Client: My target is the mycobacterial lipoprotein LppE: MRGAALWLPTAMAVVAASACSTPPSALGTRTAEVRIADGSAERFPVICNQYEWQWIIETPESDPGFTAIVNTGETVTAELVHLRGVDGFSGTFGRDVVGEGTARVDNGVFHISGTAFGGTEDDPAAMLDREFRISTDC

My starting minibinder, 69 residues long, is: GPESYRDEYYREAFYDIIKRLAKAVFPDDPDKFEEYLDLVERAAEENLEAFKKVLQRLIALYKERKEQQ

Folding the sequences together gives this model.
């Protein structure tokens, strides 16, 4: 049958081409790298949500995990970093409240760094400052 | 809304630090520990700015205590 044979090959080719164009694993879970002080970099899955000029970057699991808030208006600023059990450290940076923080976005990668005030698992009664570095490609 | 959603992230981050601070400042004084936790609850009910002020006061108390040691 002339019409049926021509239709089947064309339809199957289109479907196969669409399946072959499926994005690679780079479109899987987004990740962040986090480093506390001079510690080793740790990798976390992250979910990034944008509300106007504000990005909320958070780990699906709370502990160990983190939350970061970045404004991306005319100036990119770090607003909040809440670290929970990252390399044994839990602490907070909040702009104009506690700690220090900066942010920048280069080629779609968020870089958030500063100093959080908190405590370690080793000595929960002692408060201290720890440097942090976070990068993620949302 | 985005503002109320964001406020909860701030409250969680600051509440965590306030709990740690209260234990560090008043390790053997449960009445003072409870007094500061009650302040945190009232501040959280009023607004985020009040919550930030409670946190800043607890940080100042911690630093005073460390200077006396």
């Amino acid at each position: 049958m002339r019409g049926a044979a021509l239709w089947l090959p064309t339809a199957m080719a289109v479907v196969a081409a669409s399946a072959c164009s499926t994005p690679p694993s780079a479109l899987g879970t987004r990740t962040a790298e986090v480093r506390i002080a001079d510690g080793s970099a740790e990798r976390f899955p992250v979910i990034c949500n944008q509300y106007e000029w504000q990005w909320i970057i958070e780990t699906p699991e709370s502990d160990p995990g983190f939350t970061a808030i970045v404004n991306t208006g005319e100036t990119v600023t770090a607003e909040l970093v809440h670290l929970r059990g990252v390399d044994g450290f839990s602490g907070t940076f909040g702009r104009d409240v506690v700690g220090e923080g900066t942010a920048r976005v280069d080629n779609g990668v968020f870089h958030i760094s500063g100093t959080a005030f908190g405590g370690t698992e080793d000595d929960p009664a002692a408060m201290l400052d720890r440097e942090f570095r976070i990068s993620t490609d949302c | 809304g985005p503002e109320s959603y964001r406020d909860e992230y701030y409250r969680e981050a600051f509440y965590d630090i306030i709990k740690r601070l209260a234990k560090a400042v008043f390790p053997d004084d449960p009445d003072k520990f409870e007094e500061y936790l009650d302040l945190v609850e009232r501040a959280a009910e009023e607004n985020l700015e009040a919550f930030k002020k409670v946190l800043q006061r607890l940080i100042a108390l911690y630093k005073e205590r460390k200077e006396q040691q």

Where does it sit?

Consultant: Mostly on target strands. Binder helix 1 runs from the target's Tyr51, Gln54, Ile56 and Glu58, across Leu80 and His82, to Phe117 and Met127. Helix 3 meets target Phe117 and the loops carrying Val97, Val98 and Met127. All structures and outcomes here are computed, not measured.

Client: Does changing phenylalanine 14 to methionine favour binding or disfavour it?

Consultant: Neither, the predictions suggest. Flexible Met14 keeps target Thr92 and Val97 but loses Leu80 and Gly94, so the ring seems dispensable. Phe14 stays.

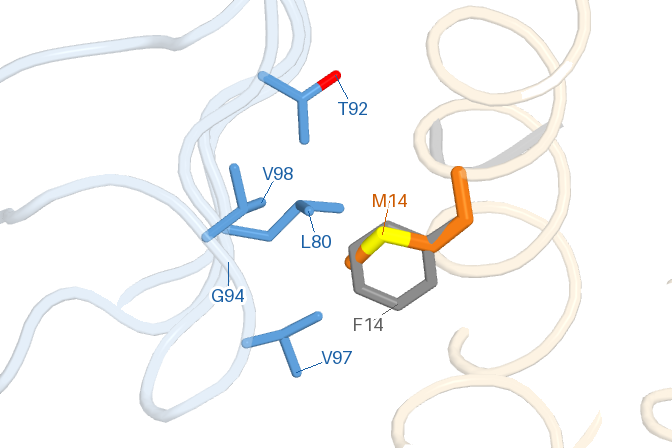
Phenylalanine 14 to methionine near target Leu80, Thr92 and Val97, with the old side chain gray, the new orange and the target blue. These views use one predicted model apiece and draw its polar contacts as dashes; some don't hold up in repeat predictions, and the text doesn't count them.

Client: How do tyrosine 5 to asparagine and alanine 24 to threonine affect the bound state?

Consultant: It is unaltered in the model. The shorter Asn5 loses target Tyr51 and Ile56, while binder Pro2 reaches Tyr51 and Thr24 settles against target Ala125, perhaps compensating. Neither change is kept.

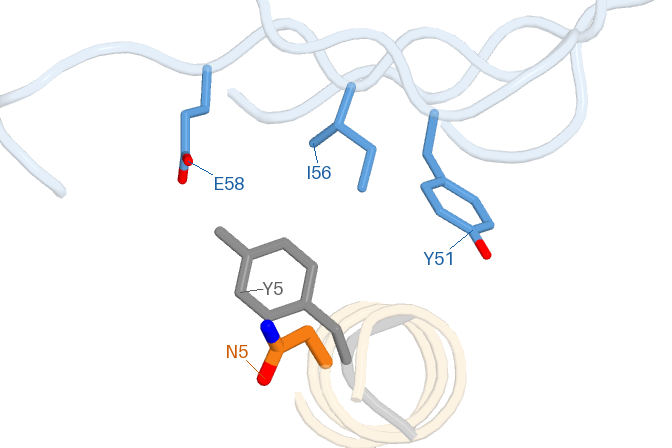
Tyrosine 5 to asparagine near target Tyr51, Ile56 and Glu58.

Client: What is the expected affinity change for glutamate 12 to aspartate?

Consultant: None to speak of. Both acids only graze target His82, so Glu12 remains.

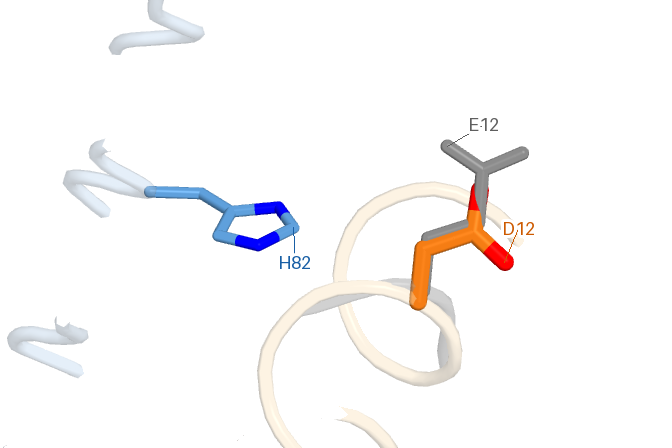
Glutamate 12 to aspartate beside target His82.

Client: Would tyrosine 10 to phenylalanine with arginine 57 to lysine leave binding unaffected?

Consultant: Essentially, by prediction, so both are dropped. Without the hydroxyl, the ring still covers target Leu80 and adds Glu79, which also forms a salt bridge with binder Arg6. Position 57 makes no lasting contact.

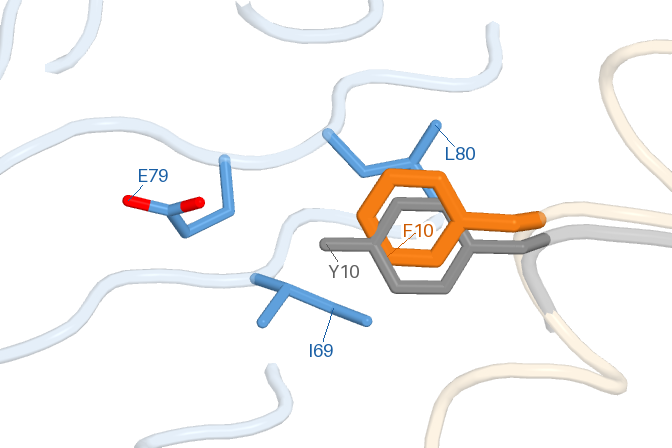
Tyrosine 10 to phenylalanine near target Ile69, Glu79 and Leu80.

Client: Do arginine 6 to proline and tyrosine 9 to lysine favour binding?

Consultant: They appear neutral in the model and are set aside. Pro6 cannot donate arginine's hydrogen bond to target Gln54. Lys9 loses target Ile56 and Ile69 but turns a hydrogen bond with Glu58 into a salt bridge, possibly offsetting the losses.

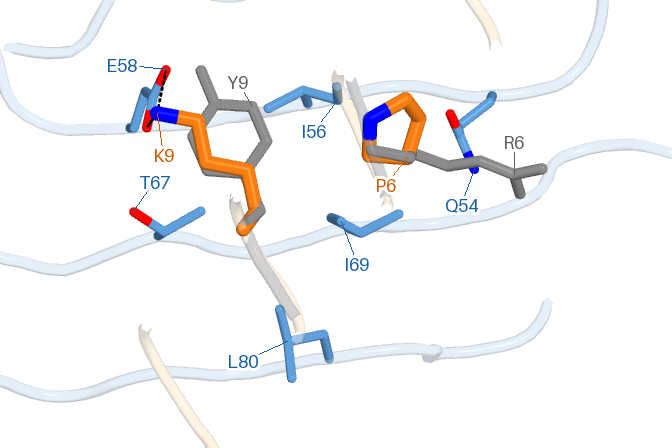
Arginine 6 to proline and tyrosine 9 to lysine near target Gln54, Ile56 and Glu58.

Client: How do arginine 6 to histidine and isoleucine 17 to leucine affect the bound state?

Consultant: It is predicted to be stabilised, making this the best design so far. His6 keeps the hydrogen bond to target Gln54 and adds Tyr51 and Ile56, although binder Tyr5 loses Tyr51. Leu17, branching farther from the backbone, reaches target Val98 as well as Phe117. Either could help by covering hydrophobic surface.

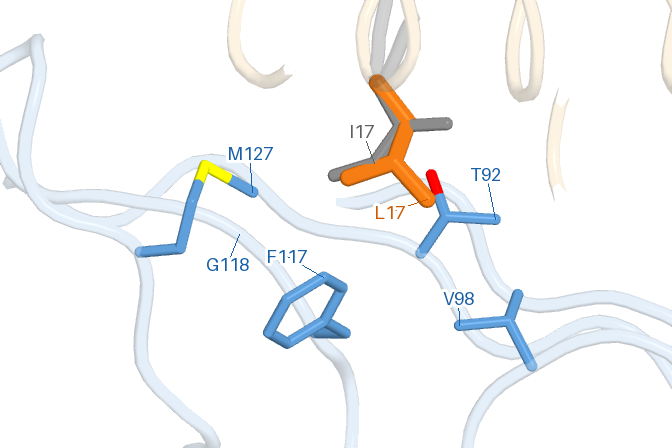
Isoleucine 17 to leucine near target Val98 and Phe117.

Client: What affinity change is expected from leucine 21 to threonine?

Consultant: An increase, so Thr21 is carried forward. The smaller residue only brushes target Phe117 and Met127, which leucine lay against, while binder Arg20 gains target Ser90. Less bulk may let the helix settle, but the contacts don't clearly explain it.

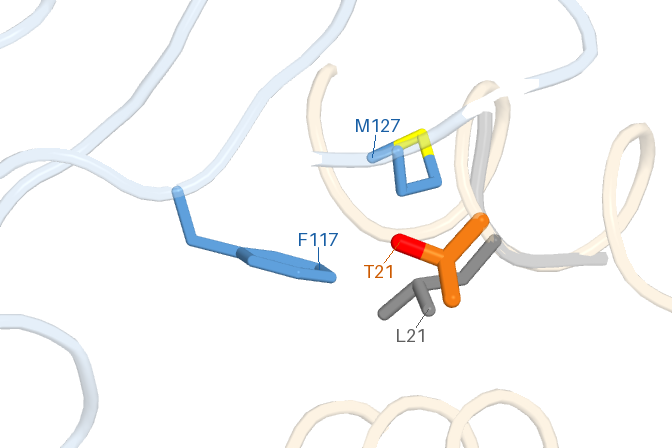
Leucine 21 to threonine beside target Phe117 and Met127.

Client: Would changing both lysine 52 and leucine 55 to phenylalanine leave binding unaffected?

Consultant: No, predicted binding drops, and both are discarded. Phe52 keeps target Val97, and Phe55 rests on Val98, which leucine only skimmed. But binder Leu17 loses Val98, and Tyr10 and Arg20 lose contacts too. Two rings may crowd this loop.

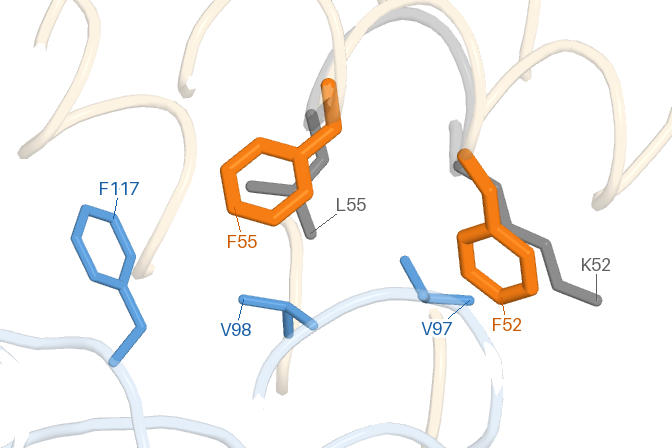
Lysine 52 and leucine 55, each to phenylalanine, near target Val97, Val98 and Phe117.

Client: Does histidine 6 to lysine favour binding or disfavour it?

Consultant: Neither, by prediction, so His6 stays. Lys6 touches target Gln54 but loses the hydrogen bond, along with Tyr51 and Ile56, apparently at little cost.

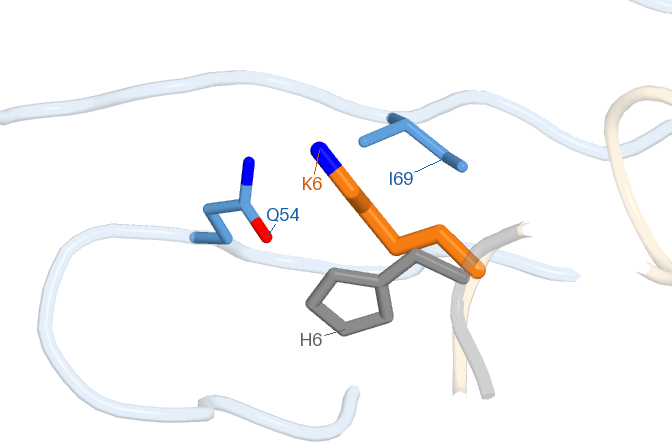
Histidine 6 to lysine near target Gln54 and Ile69, with the old binder overlaid on the new pose.

Client: What happens to the bound state if aspartate 38 and leucine 39 both become glutamate?

Consultant: The modelled state is unaltered. Both sit on helix 2, out of contact with the target, and neither change is kept.

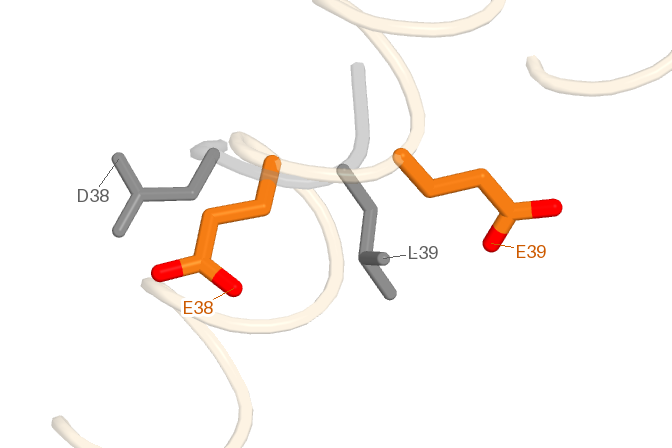
Aspartate 38 and leucine 39, each to glutamate, with no target residue close enough to draw.

Client: What is the expected affinity change for lysine 52 to valine?

Consultant: Next to none, so Lys52 remains. Either residue touches target Val97, suggesting the charge is unnecessary, though with valine binder Gln56 loses that contact.

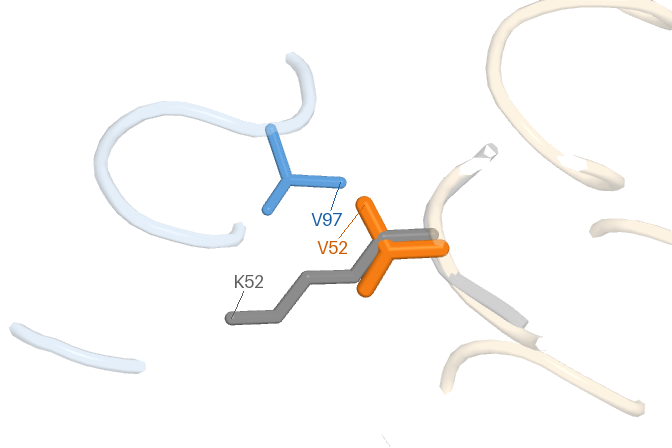
Lysine 52 to valine beside target Val97.

Client: Would tyrosine 9 to lysine with glutamate 46 to glycine leave binding unaffected?

Consultant: Yes, the model shows little difference, and neither is adopted. Lys9 again trades ring contacts for a salt bridge with target Glu58, to which binder Tyr5 now hydrogen-bonds. Position 46, on helix 2, is off the interface.

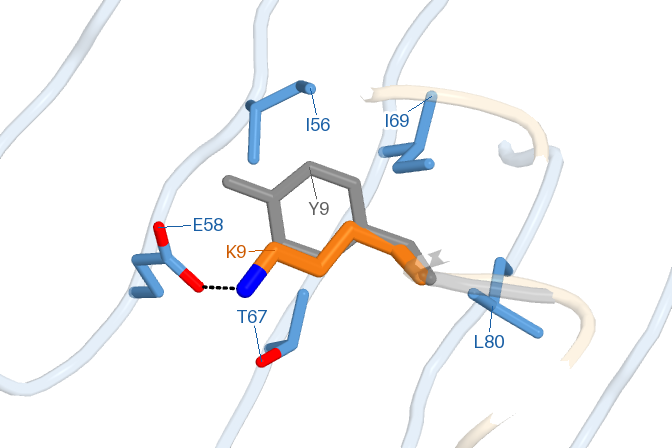
Tyrosine 9 to lysine near target Ile56, Glu58 and Thr67.

Client: Do tyrosine 5 to tryptophan and alanine 13 to leucine favour binding?

Consultant: They strongly disfavour it in the predictions and are discarded. Trp5 lies on target Ile56 instead of Tyr51. Leu13 puts bulk where alanine already meets target Leu80 and His82, and the backbone hydrogen bond to Thr92 goes. Binder Tyr9 loses its hold on target Ile56 and Glu58. The helix may be wedged out of place, though either change could be responsible.

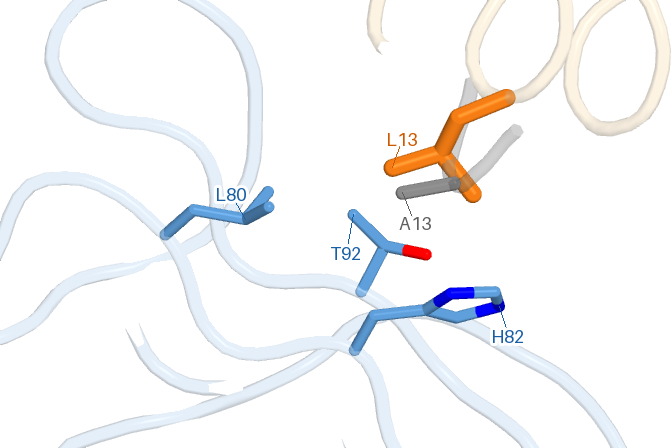
Alanine 13 to leucine near target Leu80, His82 and Thr92.

Client: How do tyrosine 9 to glutamate and aspartate 16 to serine affect the bound state?

Consultant: The modelled state is about as stable, so neither is kept. Glu9 retains target Ile56 and Thr67 but brings like charge near Glu58, and Ser16 loses the hydrogen bond to target His82. The contacts don't explain this tolerance.

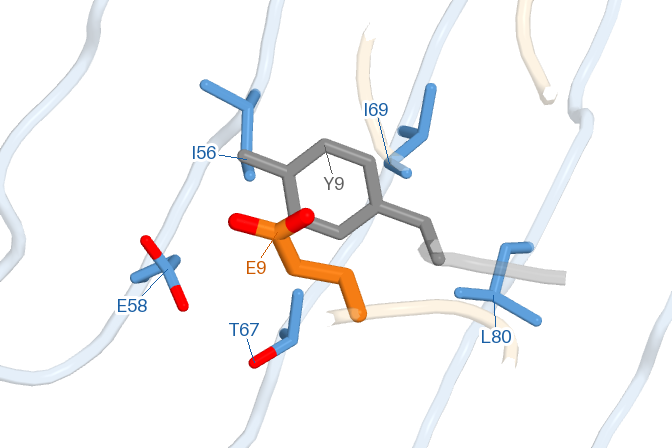
Tyrosine 9 to glutamate near target Ile56, Glu58 and Thr67.

Client: What affinity change is expected from tyrosine 9 to lysine with isoleucine 59 to leucine?

Consultant: None of note, and both are dropped. Lys9 makes the same trade at target Glu58, while Leu59 covers target Val98 and Phe117 as its isomer does.

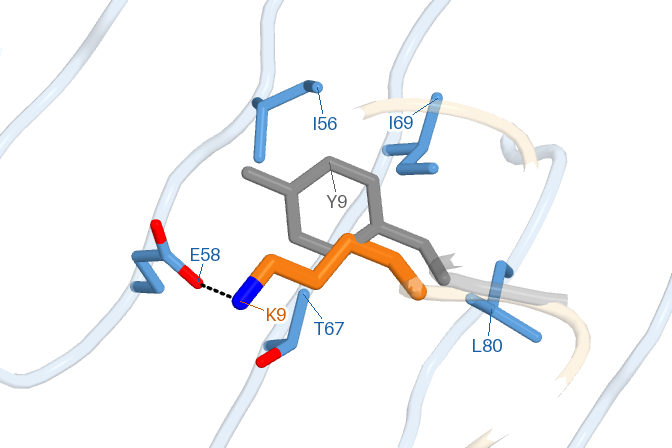
Tyrosine 9 to lysine beside target Glu58 and Thr67.

Client: Would proline 2 to phenylalanine with isoleucine 18 to serine leave binding unaffected?

Consultant: No, predicted binding rises, and both join the best design so far. Phe2 lays a ring against target Tyr51, where proline had no steady contact. Binder Tyr62 gains target Phe117, while Ala13 loses its backbone bond to target Thr92. Position 18 stays off the interface, making Phe2 the likelier contributor, though it isn't tested alone.

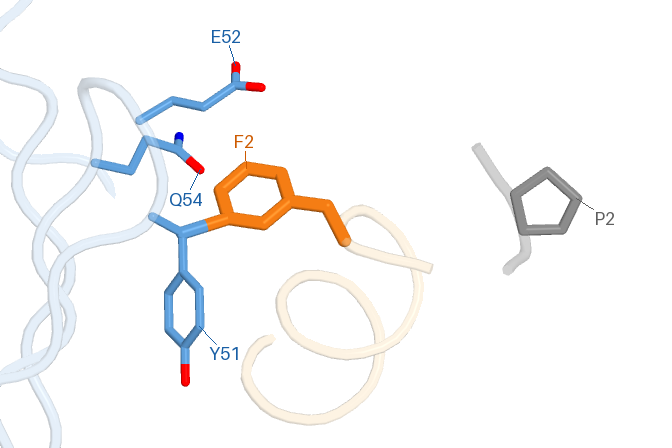
Proline 2 to phenylalanine near target Tyr51 and Gln54, with the old binder overlaid on the new pose.

Client: Do phenylalanine 2 to isoleucine and tyrosine 9 to lysine favour binding?

Consultant: They are predicted to be neutral, so neither is taken up. Ile2 still touches target Tyr51, hinting that hydrophobic bulk suffices. Lys9 pairs with target Glu58, and binder Tyr5 and His6 pick up the Ile56 and Ile69 contacts it gives up.

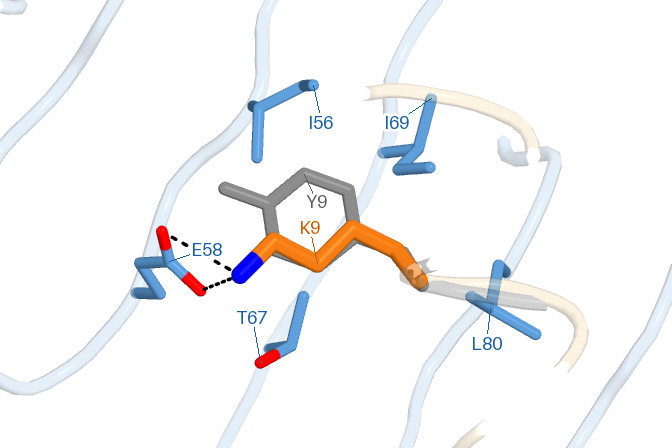
Tyrosine 9 to lysine near target Ile56, Glu58 and Ile69.

Client: What happens to the bound state if histidine 6 and tyrosine 9 both become lysine?

Consultant: It is stabilised in the model, and both are kept. Lys6 preserves the hydrogen bond to target Gln54 and lays its carbon chain on Ile56 and Ile69, which Tyr9 vacates. Lys9 forms its salt bridge with target Glu58, and binder Phe2 spreads onto target Asn49, Gln54 and Ile56. Earlier candidates with either lysine show no predicted gain, so the benefit may depend on their combination, perhaps with Phe2.

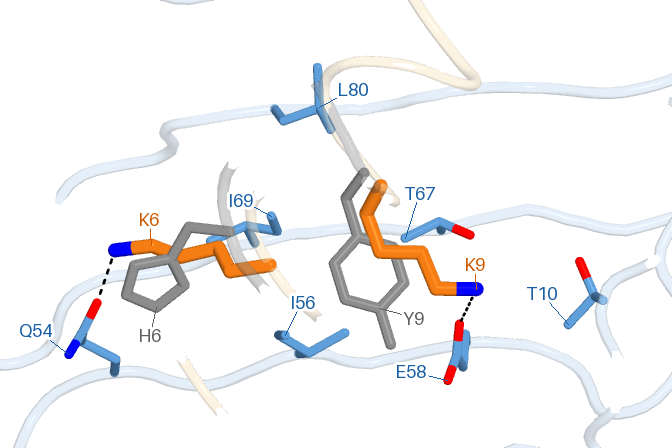
Histidine 6 and tyrosine 9, each to lysine, near target Gln54, Ile56, Glu58 and Ile69.

Client: What is the expected affinity change for glutamate 8 to arginine with alanine 44 to tryptophan?

Consultant: A decrease, so both are discarded. Neither position, on helices 1 and 2, holds a target contact before or after. Binder Asp16 loses some contact with target His82 while Phe14 and Arg20 gain contacts, leaving the cause unclear.

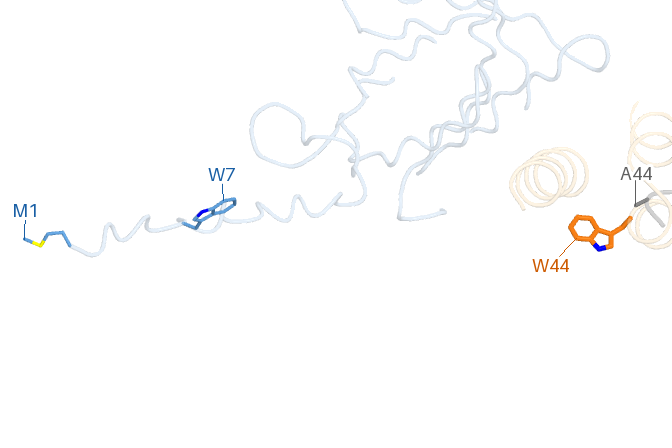
Alanine 44 to tryptophan, with target Met1 and Trp7.

Client: Which design is best overall?

Consultant: The one carrying Phe2, Lys6, Lys9, Leu17, Ser18 and Thr21. It is predicted to bind far better than the start, with a confidently modelled interface: GFESYKDEKYREAFYDLSKRTAKAVFPDDPDKFEEYLDLVERAAEENLEAFKKVLQRLIALYKERKEQQ

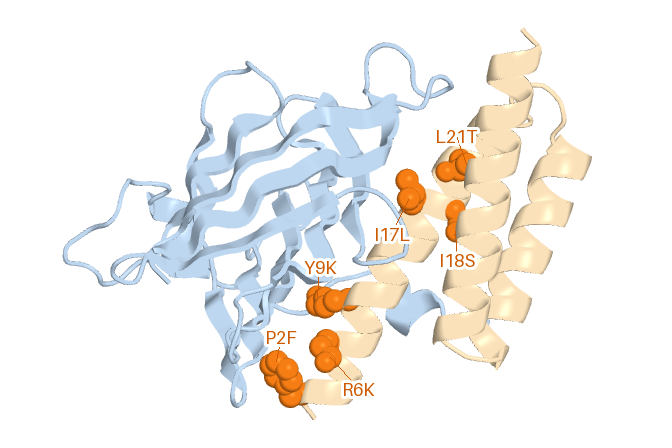
The final complex, with the target pale blue, the binder pale orange and changed side chains as orange spheres.

Client: What does this target want from a binder?

Consultant: The predictions favour a hydrophobic residue at binder position 2 against target Tyr51, and lysines together at 6 and 9, covering target Ile56 and Ile69 while bonding to Gln54 and Glu58. Farther along, they favour small Ala13 against target Leu80 and His82, Leu17 against Val98 and Phe117, and threonine over leucine at 21. Helix 3 completes the interface, with isoleucine or leucine at 59 on target Val98 and Phe117, and Tyr62 hydrogen-bonded to the target's Met127 backbone.

They argue against paired rings at 52 and 55, added bulk at 5 and 13 together, and Arg8 with Trp44, although each warning rests on a double change.